# Nanobody variants against a SnoaL-like polyketide cyclase from Rhodococcus

Target sequence: MDPTTGHASTLATVWDSVWNHGRLDTLDEHLSPQYIRHGRSGDQDATAMKDSVAAVRTAFPDLHLTMHDLIEDADRVALRWQGSGTHDRMFRGVPPTGRTVTVSGTTFVRFDRSAIAEEWVIWDDSDITRSLGVIALGQHPAL

Starting nanobody, numbered sequentially along the chain: QVQLQESGGGLVQPGGSLRLSCAASGTILSINDVGWYRQAPGKERELVASIDSDGFIYYAESVEGRFTISRDNVKNTLYLQMNSLKPEDTAMYYCRDAKTRSWGQGTQVTVSS

In silico complex, binder last:
């Protein structure tokens, strides 16, 4: 892994700024105009990504993301990560529990030249639901 | 702005069923970020069932399989169908809507033989 000058270094810096320090404007500087994030809730554009980060940081004010095993090949970066925080505000309808939640996941990112263009993120949601004492039973239809 | 009113509570025998309703006045009840909560005397308010901002449905482990959250958009009403009721389900039940983050007035459910 070489975090000093490549796409992996850029991703680590941007993700740290955004997730660990709440500097959401960093995304405006580094995301492609066509950025798309494929995640648990379906596809998100840059605005939806910012909203998701803000919501998690509000519910877990001491959120800390640790990034591991960043692997770069051409325009792709893969990493595994672990996020942790204290459940301090309403999250998924659950009032604050004061419990520590730890989540592990993986992310694949595609760059388009210097910009982050596409992200696939996967995590084990049961780490969260088990910690909060709830069971997830799918998505409610809009109607 | 949103004012919520729970109804449908009452006294029921163990194993019985009740259907709670939550109606909003003055605006449309949110489709997502809504939930049912309960508080028994001397205990903290706890989640019963919720629909989060992304539309995922969560149930407390203690009610999973017995309770169902649902919504009728024509009537602008959120429901909680409660089946196989147990004495430990006895509590004041509240609904909550994310737009105002307010609580409803509550409706009492009492399960006793």
């Amino acid at each position: 892994m070489d975090p000093t000058t490549g796409h992996a270094s850029t991703l680590a810096t941007v993700w740290d700024s955004v997730w660990n320090h709440g500097r959401l404007d960093t995304l405006d500087e580094h995301l492609s105009p066509q950025y798309i994030r494929h995640g648990r809730s379906g596809d998100q554009d840059a605005t939806a990504m910012k909203d998701s980060v803000a919501a998690v940081r509000t519910a877990f004010p001491d959120l800390h993301l640790t990034m591991h095993d960043l692997i770069e090949d051409a325009d792709r970066v893969a990493l595994r990560w672990q996020g942790s925080g204290t459940h301090d505000r309403m999250f998924r309808g659950v009032p604050p529990t004061g419990r520590t939640v730890t989540v592990s996941g993986t992310t694949f990112v595609r760059f388009d030249r210097s910009a982050i263009a596409e992200e696939w993120v996967i995590w084990d949601d049961s780490d969260i639901t088990r910690s909060l004492g709830v069971i997830a039973l799918g998505q409610h239809p809009a109607l | 702005q949103v004012q919520l009113q729970e109804s449908g509570g009452g006294l029921v025998q163990p194993g019985g069923s009740l259907r709670l309703s939550c109606a909003a006045s003055g605006t449309i009840l949110s489709i997502n970020d809504v939930g049912w909560y309960r508080q028994a005397p001397g205990k903290e308010r706890e989640l019963v069932a919720s629909i989060d901002s992304d539309g995922f449905i969560y149930y407390a482990e203690s009610v999973e399989g017995r309770f169902t959250i649902s919504r009728d958009n024509v009537k602008n009403t959120l429901y909680l169908q409660m089946n196989s009721l147990k004495p430990e389900d006895t509590a004041m039940y509240y609904c909550r809507d994310a737009k105002t983050r307010s609580w409803g007035q509550g409706t009492q459910v009492t399960v006793s033989s």

All structures and binding outcomes described here were computed from models of the nanobody with its target, and none was measured.

## CDR2 and the target's arginine loops

The first mutant combined three CDR2 changes, serine 50 to isoleucine, phenylalanine 56 to tryptophan and tyrosine 59 to asparagine, and predicted affinity fell far below that of the starting design. Ser50 had hydrogen-bonded to the backbone of target Arg92, which an isoleucine side chain cannot do. Phe56 had rested against target Arg40, Ser41 and Gln139, and Tyr59 against target Leu137. The mutant could not be placed reliably on the target, and the loss could not be assigned to any one change.

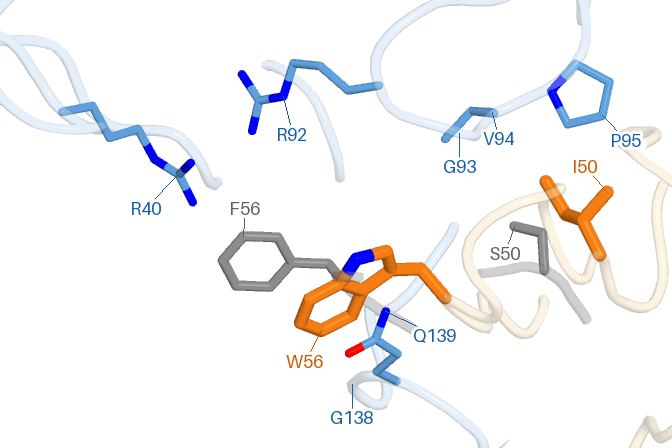
Phenylalanine 56 to tryptophan and serine 50 to isoleucine near Arg40, Arg92 and Gln139, with old side chains in gray, new ones in orange and target residues in blue. Dashes in these pictures mark polar contacts in a single prediction; the discussion ignores those that don't recur across predictions.

Changing tyrosine 58 to alanine was expected to reduce affinity greatly. The tyrosine had hydrogen-bonded to target Arg40 and Arg92 while lying against Arg92, Thr129, Val134 and Ala136. Alanine has neither ring nor hydroxyl, and losing both probably explains why no dependable complex emerged.

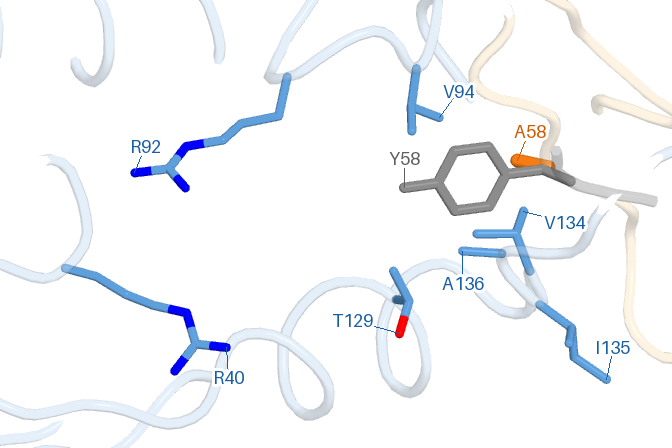
Tyrosine 58 to alanine, with target Arg40, Arg92, Val134 and Ala136.

With leucine 29 to phenylalanine, isoleucine 31 to glutamate and phenylalanine 56 to lysine, predicted affinity was much lower and the binding mode uncertain. The two CDR1 residues had made no consistent contact with the target. Lysine at 56 replaced a ring with a positive charge beside target Arg40, a plausible mismatch, though this mutant did not isolate it.

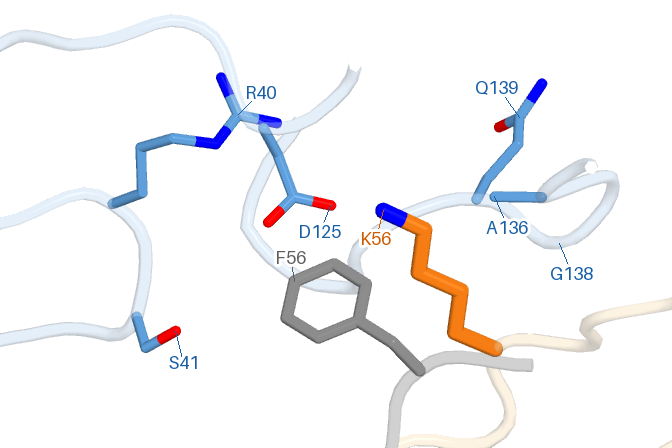
Phenylalanine 56 to lysine, with target Arg40, Ser41 and Gln139.

## CDR2 positions 51 to 56

Changing isoleucine 51 to threonine was predicted to improve binding, and this mutant became the working design. Ile51 had touched target His140, whereas the smaller, more polar threonine touched Leu143, near the target's C terminus. Elsewhere, binder Leu47 lost contact with target Gly93, Ser50 lost its hydrogen bond to target Arg92, and Tyr58 no longer reached target Thr129. These contacts offered no clear reason for the gain.

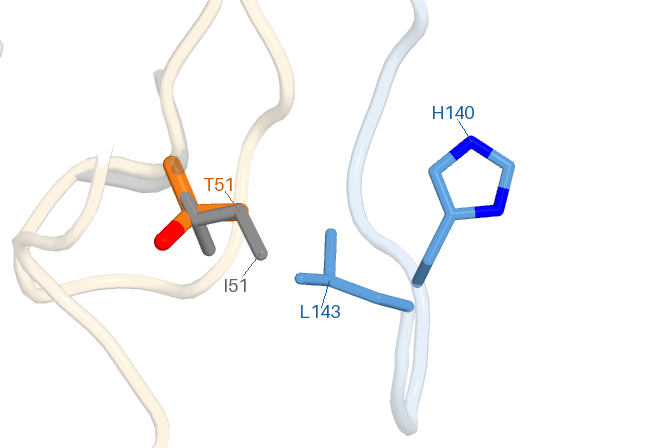
Isoleucine 51 to threonine, with target His140 and Leu143.

The next mutant returned threonine 51 to isoleucine and added aspartate 52 to glutamate and phenylalanine 56 to tyrosine. Predicted affinity rose sharply, and all three changes entered the working design. The restored Ile51 only grazed target Gln139. In the previous working design, Asp52 had formed a salt bridge with target Arg40. The longer Glu52 gave this up, stayed against target Arg92, and hydrogen-bonded to the backbone of target Gly93 and, through its own backbone, to target Gln139.

Tyr56 kept the ring against target Arg40 and Gly138, exchanged contacts with Ser41 and Gln139 for Ala136 and Leu137, and added a hydrogen bond to the Arg40 backbone. Binder Leu47 and Ser50 recovered their contacts, while Asp54 traded its earlier ones for a hydrogen bond from its backbone to target Ser41. Better pairing with the target's exposed loop backbone may have contributed, but the gain belonged to the three changes together.

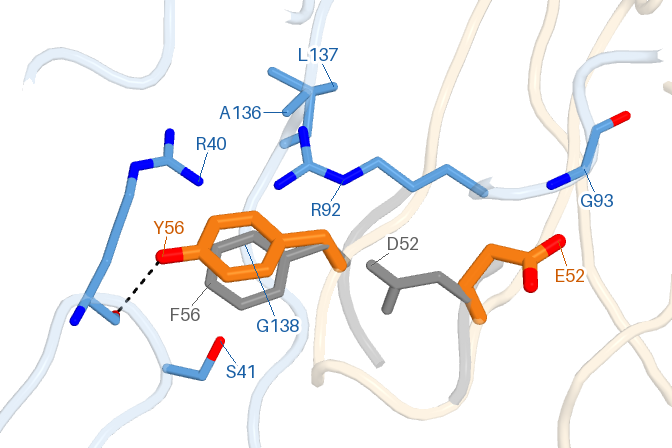
Phenylalanine 56 to tyrosine and aspartate 52 to glutamate, with target Arg40, Arg92, Gly93 and Leu137.

Predicted affinity dropped steeply when glutamate 52 was changed to histidine, and no convincing pose was found. Glu52 had held a negative charge beside target Arg92 and reached the Gly93 backbone. A stiffer, largely neutral imidazole presumably suited this site less well than either acidic side chain had.

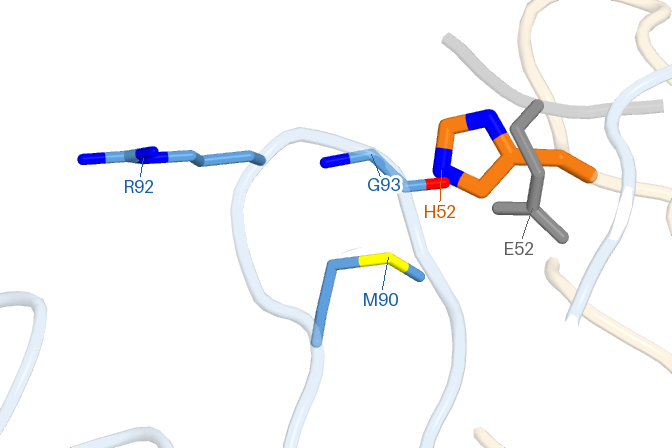
Glutamate 52 to histidine, with target Met90, Arg92 and Gly93.

## Position 57 and the target strand

Shortening isoleucine 57 to valine was predicted to impair binding. The backbone hydrogen bond to target Leu137 survived, but the contact with target Gln139 disappeared. This suggested that the side chain mattered even at a position that paired through its main chain.

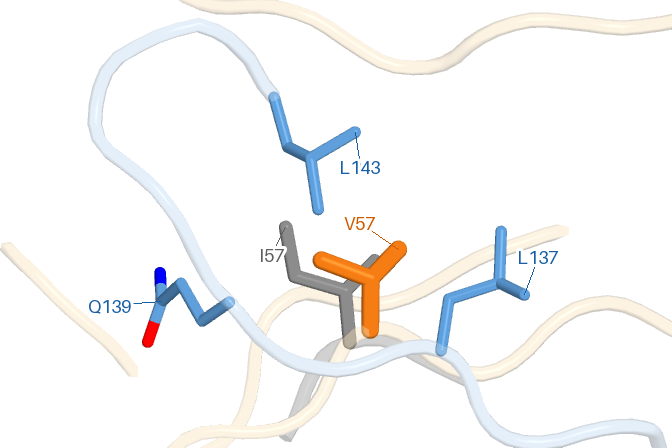
Isoleucine 57 to valine, with target Leu137, Gln139 and Leu143.

For isoleucine 57 to threonine, predicted affinity was far lower than in the working design. No trustworthy complex remained to show the pairing with target Leu137. Threonine has roughly the shape of valine, so its larger penalty pointed to polarity as an additional cost beside this nonpolar strand.

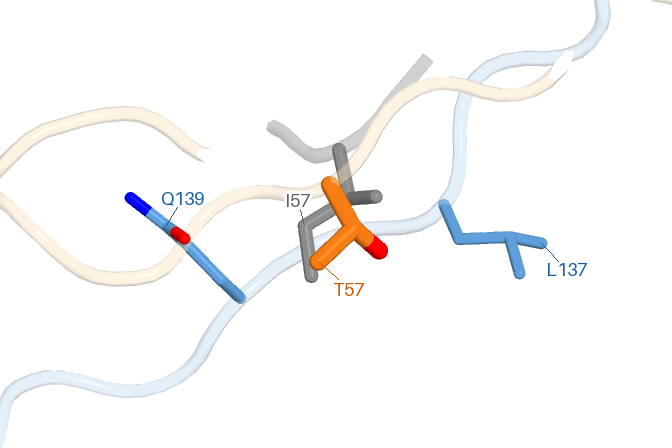
Isoleucine 57 to threonine, overlaid on the earlier design's pose, with target Leu137 and Gln139.

Isoleucine 57 to lysine was also expected to reduce affinity severely, leaving the pose unresolved. Lysine is long enough to reach the target, but it is charged and lacks the branch near the backbone that favors an extended strand. The three substitutions together suggested a need for branched, nonpolar bulk.

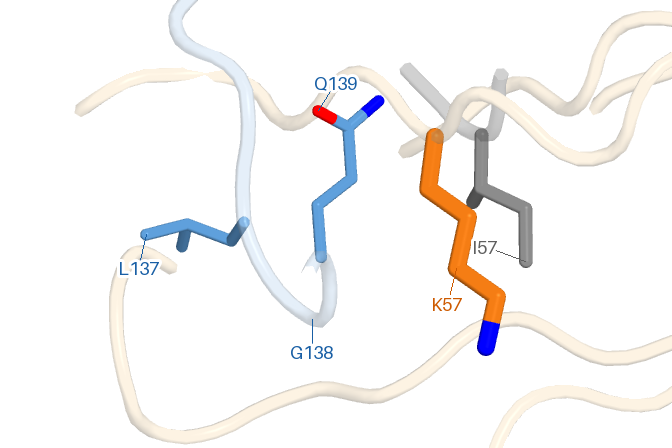
Isoleucine 57 to lysine, with target Leu137, Gly138 and Gln139.

## The CDR2 tyrosines and the outer loops

When tyrosine 56 was changed to arginine, predicted affinity fell markedly. The tyrosine had bridged target Arg40 and the strand from Ala136 to Gly138, and its replacement yielded no reliable arrangement. Loss of the ring and repulsion from target Arg40 were both plausible causes.

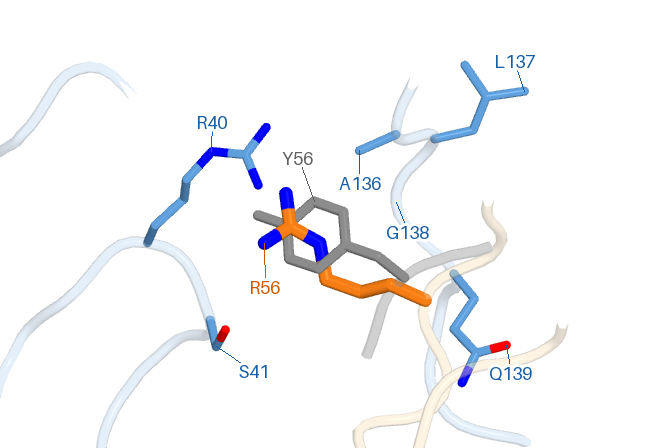
Tyrosine 56 to arginine, overlaid on the earlier design's pose, with target Arg40, Ala136, Leu137 and Gly138.

Tyrosine 58 to phenylalanine was predicted to impair binding heavily. In the working design, Tyr58 hydrogen-bonded to target Arg92 and lay against Arg92 and Ala136. Phenylalanine lacks only the hydroxyl, yet the binding mode became uncertain, implying that the ring alone was insufficient.

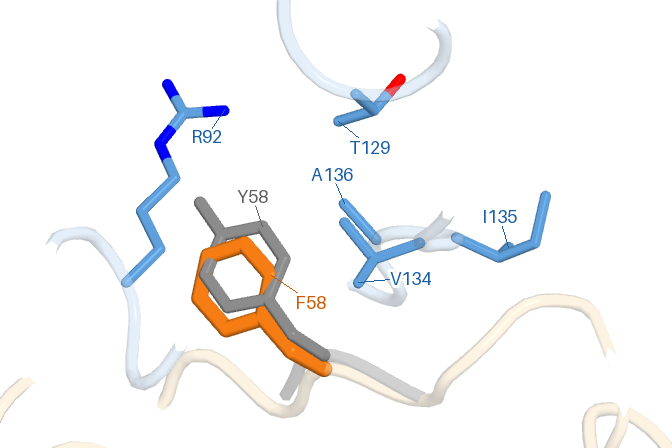
Tyrosine 58 to phenylalanine, overlaid on the earlier design's pose, with target Arg92, Val134 and Ala136.

On its own, isoleucine 31 to glutamate gave much lower predicted affinity and no dependable pose. This CDR1 residue had no lasting contact with the target, so the interface did not explain the result. The same change may therefore have contributed to the loss in the earlier mutant that also carried Phe29 and Lys56.

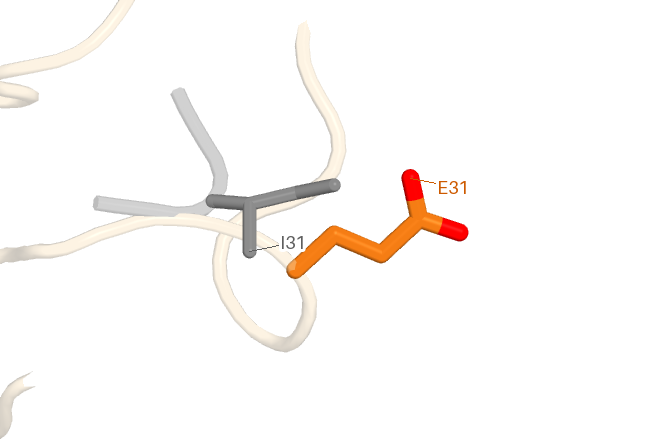
Isoleucine 31 to glutamate, with no target residue near enough to be drawn.

A large fall in predicted affinity followed the change of tyrosine 56 to threonine. The short side chain touched only target Ala136, losing the hydrogen bond to the Arg40 backbone and the packing against Arg40, Leu137 and Gly138. Binder Leu47, Ser50 and Asp54 also lost their links to target Gly93, Arg92 and Ser41, respectively. Since an uncharged replacement was costly too, the ring itself appeared to help seat CDR2.

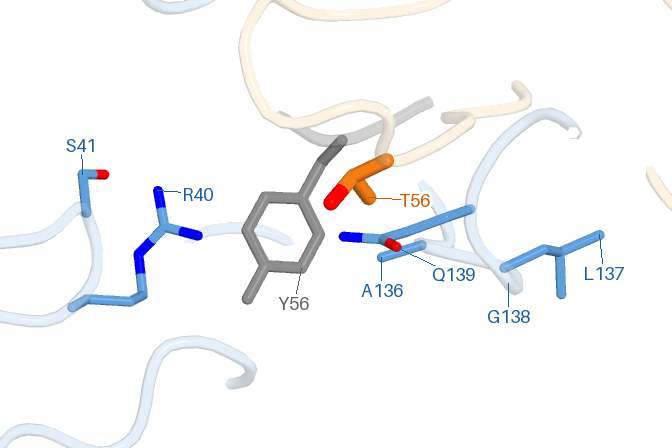
Tyrosine 56 to threonine, with target Arg40, Ala136, Leu137 and Gly138.

Together, glutamate 52 to tyrosine, tyrosine 58 to isoleucine and tyrosine 59 to aspartate were expected to reduce affinity greatly. They removed the acid and the hydroxyl beside target Arg92, and put a charge where Tyr59 had covered target Leu137. No credible complex was obtained, and the individual costs could not be separated.

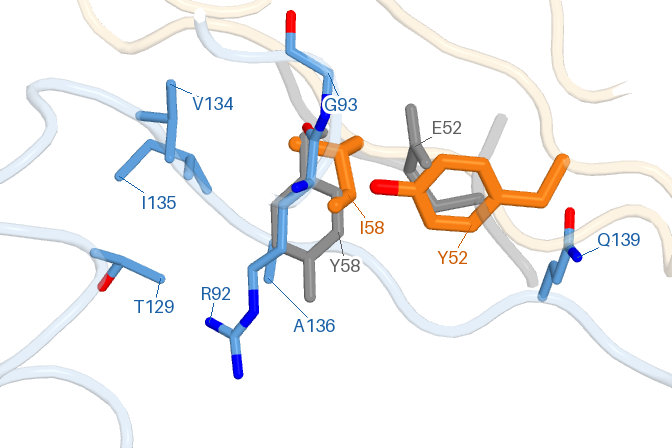
Tyrosine 58 to isoleucine and glutamate 52 to tyrosine, overlaid on the earlier design's pose, with target Arg92, Gly93 and Ala136.

Predicted affinity was higher after arginine 96 was changed to glycine, and the working design kept this CDR3 change. Arg96 had touched target Met90, whereas glycine made no persistent contact, and binder Tyr56 also lost its contact with target Ala136. The contacts therefore did not explain the gain. Removing a bulky positive side chain near the loop that carries target Arg92 may have eased crowding or repulsion.

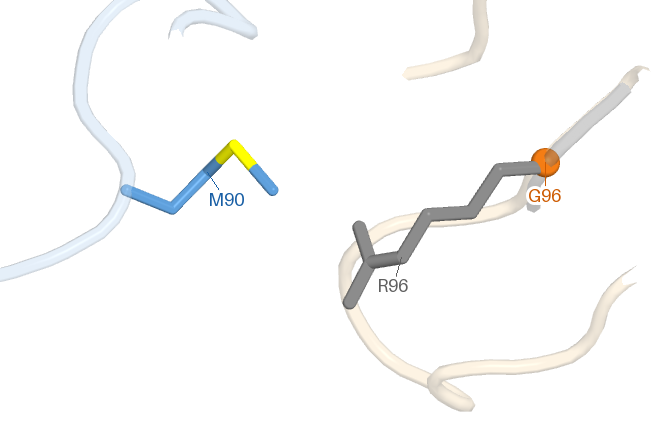
Arginine 96 to glycine, with target Met90.

## Across the CDR2 face

A mutant carrying aspartate 54 to tyrosine, isoleucine 57 to leucine and tyrosine 58 to threonine had far lower predicted affinity. In the working design, Asp54 now formed a salt bridge with target Arg40, and Tyr58 hydrogen-bonded to both target arginines, Arg40 and Arg92. Removing these partners could account for the ill-defined pose, so the mutant said little about leucine at 57.

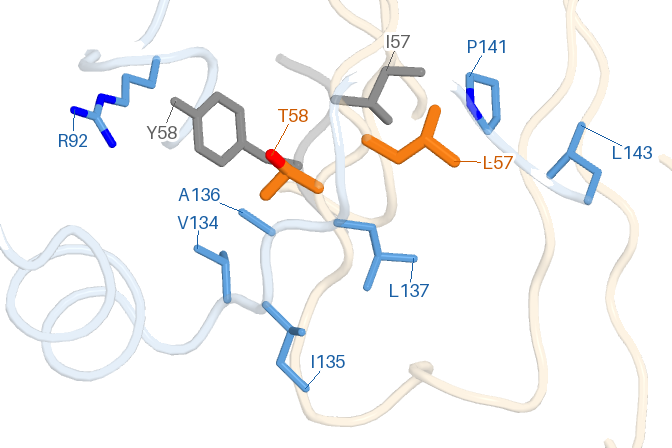
Tyrosine 58 to threonine and isoleucine 57 to leucine, with target Arg92, Ala136 and Leu137.

Combining glutamate 52 to glycine, isoleucine 57 to histidine and tyrosine 58 to glycine was predicted to impair binding severely. The glycines stripped away two side chains that had lain against target Arg92, and histidine put a polar ring at the position paired with target Leu137. Any of these might have prevented a reliable placement.

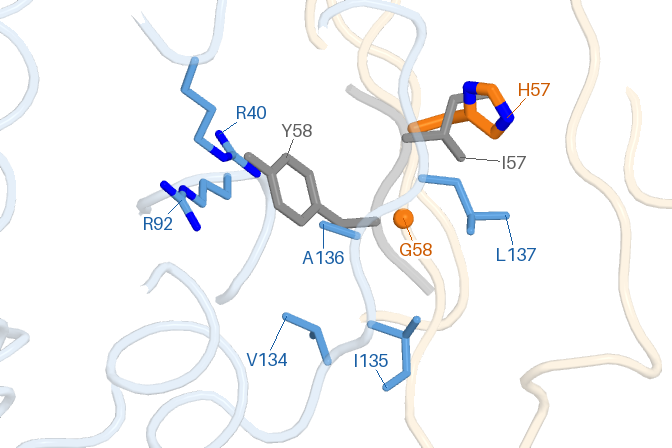
Tyrosine 58 to glycine and isoleucine 57 to histidine, overlaid on the earlier design's pose, with target Arg40, Arg92 and Leu137.

With glutamate 52 to asparagine, tyrosine 56 to serine and tyrosine 58 to asparagine, predicted affinity fell steeply and the pose was again in doubt. All three replacements could form hydrogen bonds, but they probably lacked the reach, charge and flat surface that had engaged target Arg40 and Arg92.

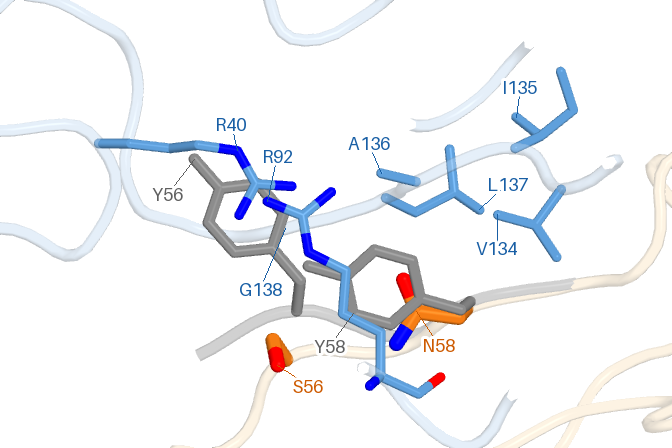
Tyrosine 56 to serine and tyrosine 58 to asparagine, overlaid on the earlier design's pose, with target Arg40, Arg92 and Ala136.

## The interface as a whole

The best design differed from the start by aspartate 52 to glutamate, phenylalanine 56 to tyrosine and arginine 96 to glycine. Its predicted affinity was far higher, and its interface was modeled with confidence.

Final sequence: QVQLQESGGGLVQPGGSLRLSCAASGTILSINDVGWYRQAPGKERELVASIESDGYIYYAESVEGRFTISRDNVKNTLYLQMNSLKPEDTAMYYCGDAKTRSWGQGTQVTVSS

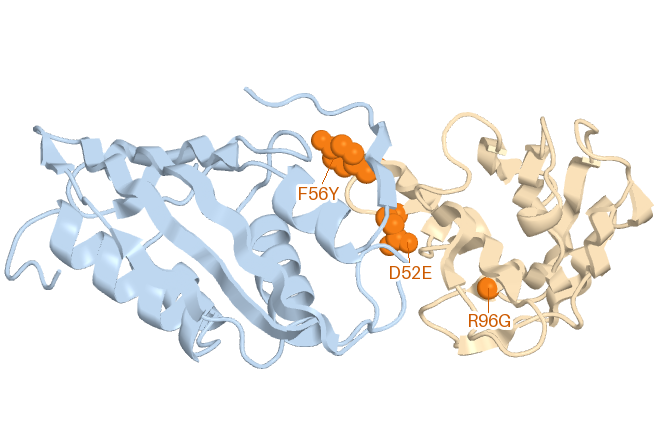
The final complex, with the target in pale blue, the binder in pale orange and the side chains that differ from the start as orange spheres.

The predictions favored a CDR2 that lay along the target's Val134 to Gly138 strand and presented aromatic and acidic groups to target Arg40 and Arg92. Position 58 called for tyrosine, hydroxyl included. Position 56 suited an aromatic ring, with tyrosine in the best design. Acids fitted at 52, beside target Arg92, and at 54, opposite target Arg40, although 54 was never varied alone.

Along the strand, the backbones of binder Ile57, Tyr59 and Glu61 paired with target Leu137, Ile135 and Gly133, and isoleucine was the preferred side chain at 57. Framework Glu64 lay against target Ile135, while Tyr37, Leu47 and CDR2 Ser50 held the target's Arg92 to Pro95 loop. Of these supporting positions, only 50 and 59 were changed, and only in combination. At 96, glycine was favored over arginine.

The predictions argued against small or positively charged residues at 56, shorter or polar ones at 57, any of the tested replacements for Tyr58, and histidine at 52. They also disfavored glutamate at 31, even though that position lay outside the modeled interface.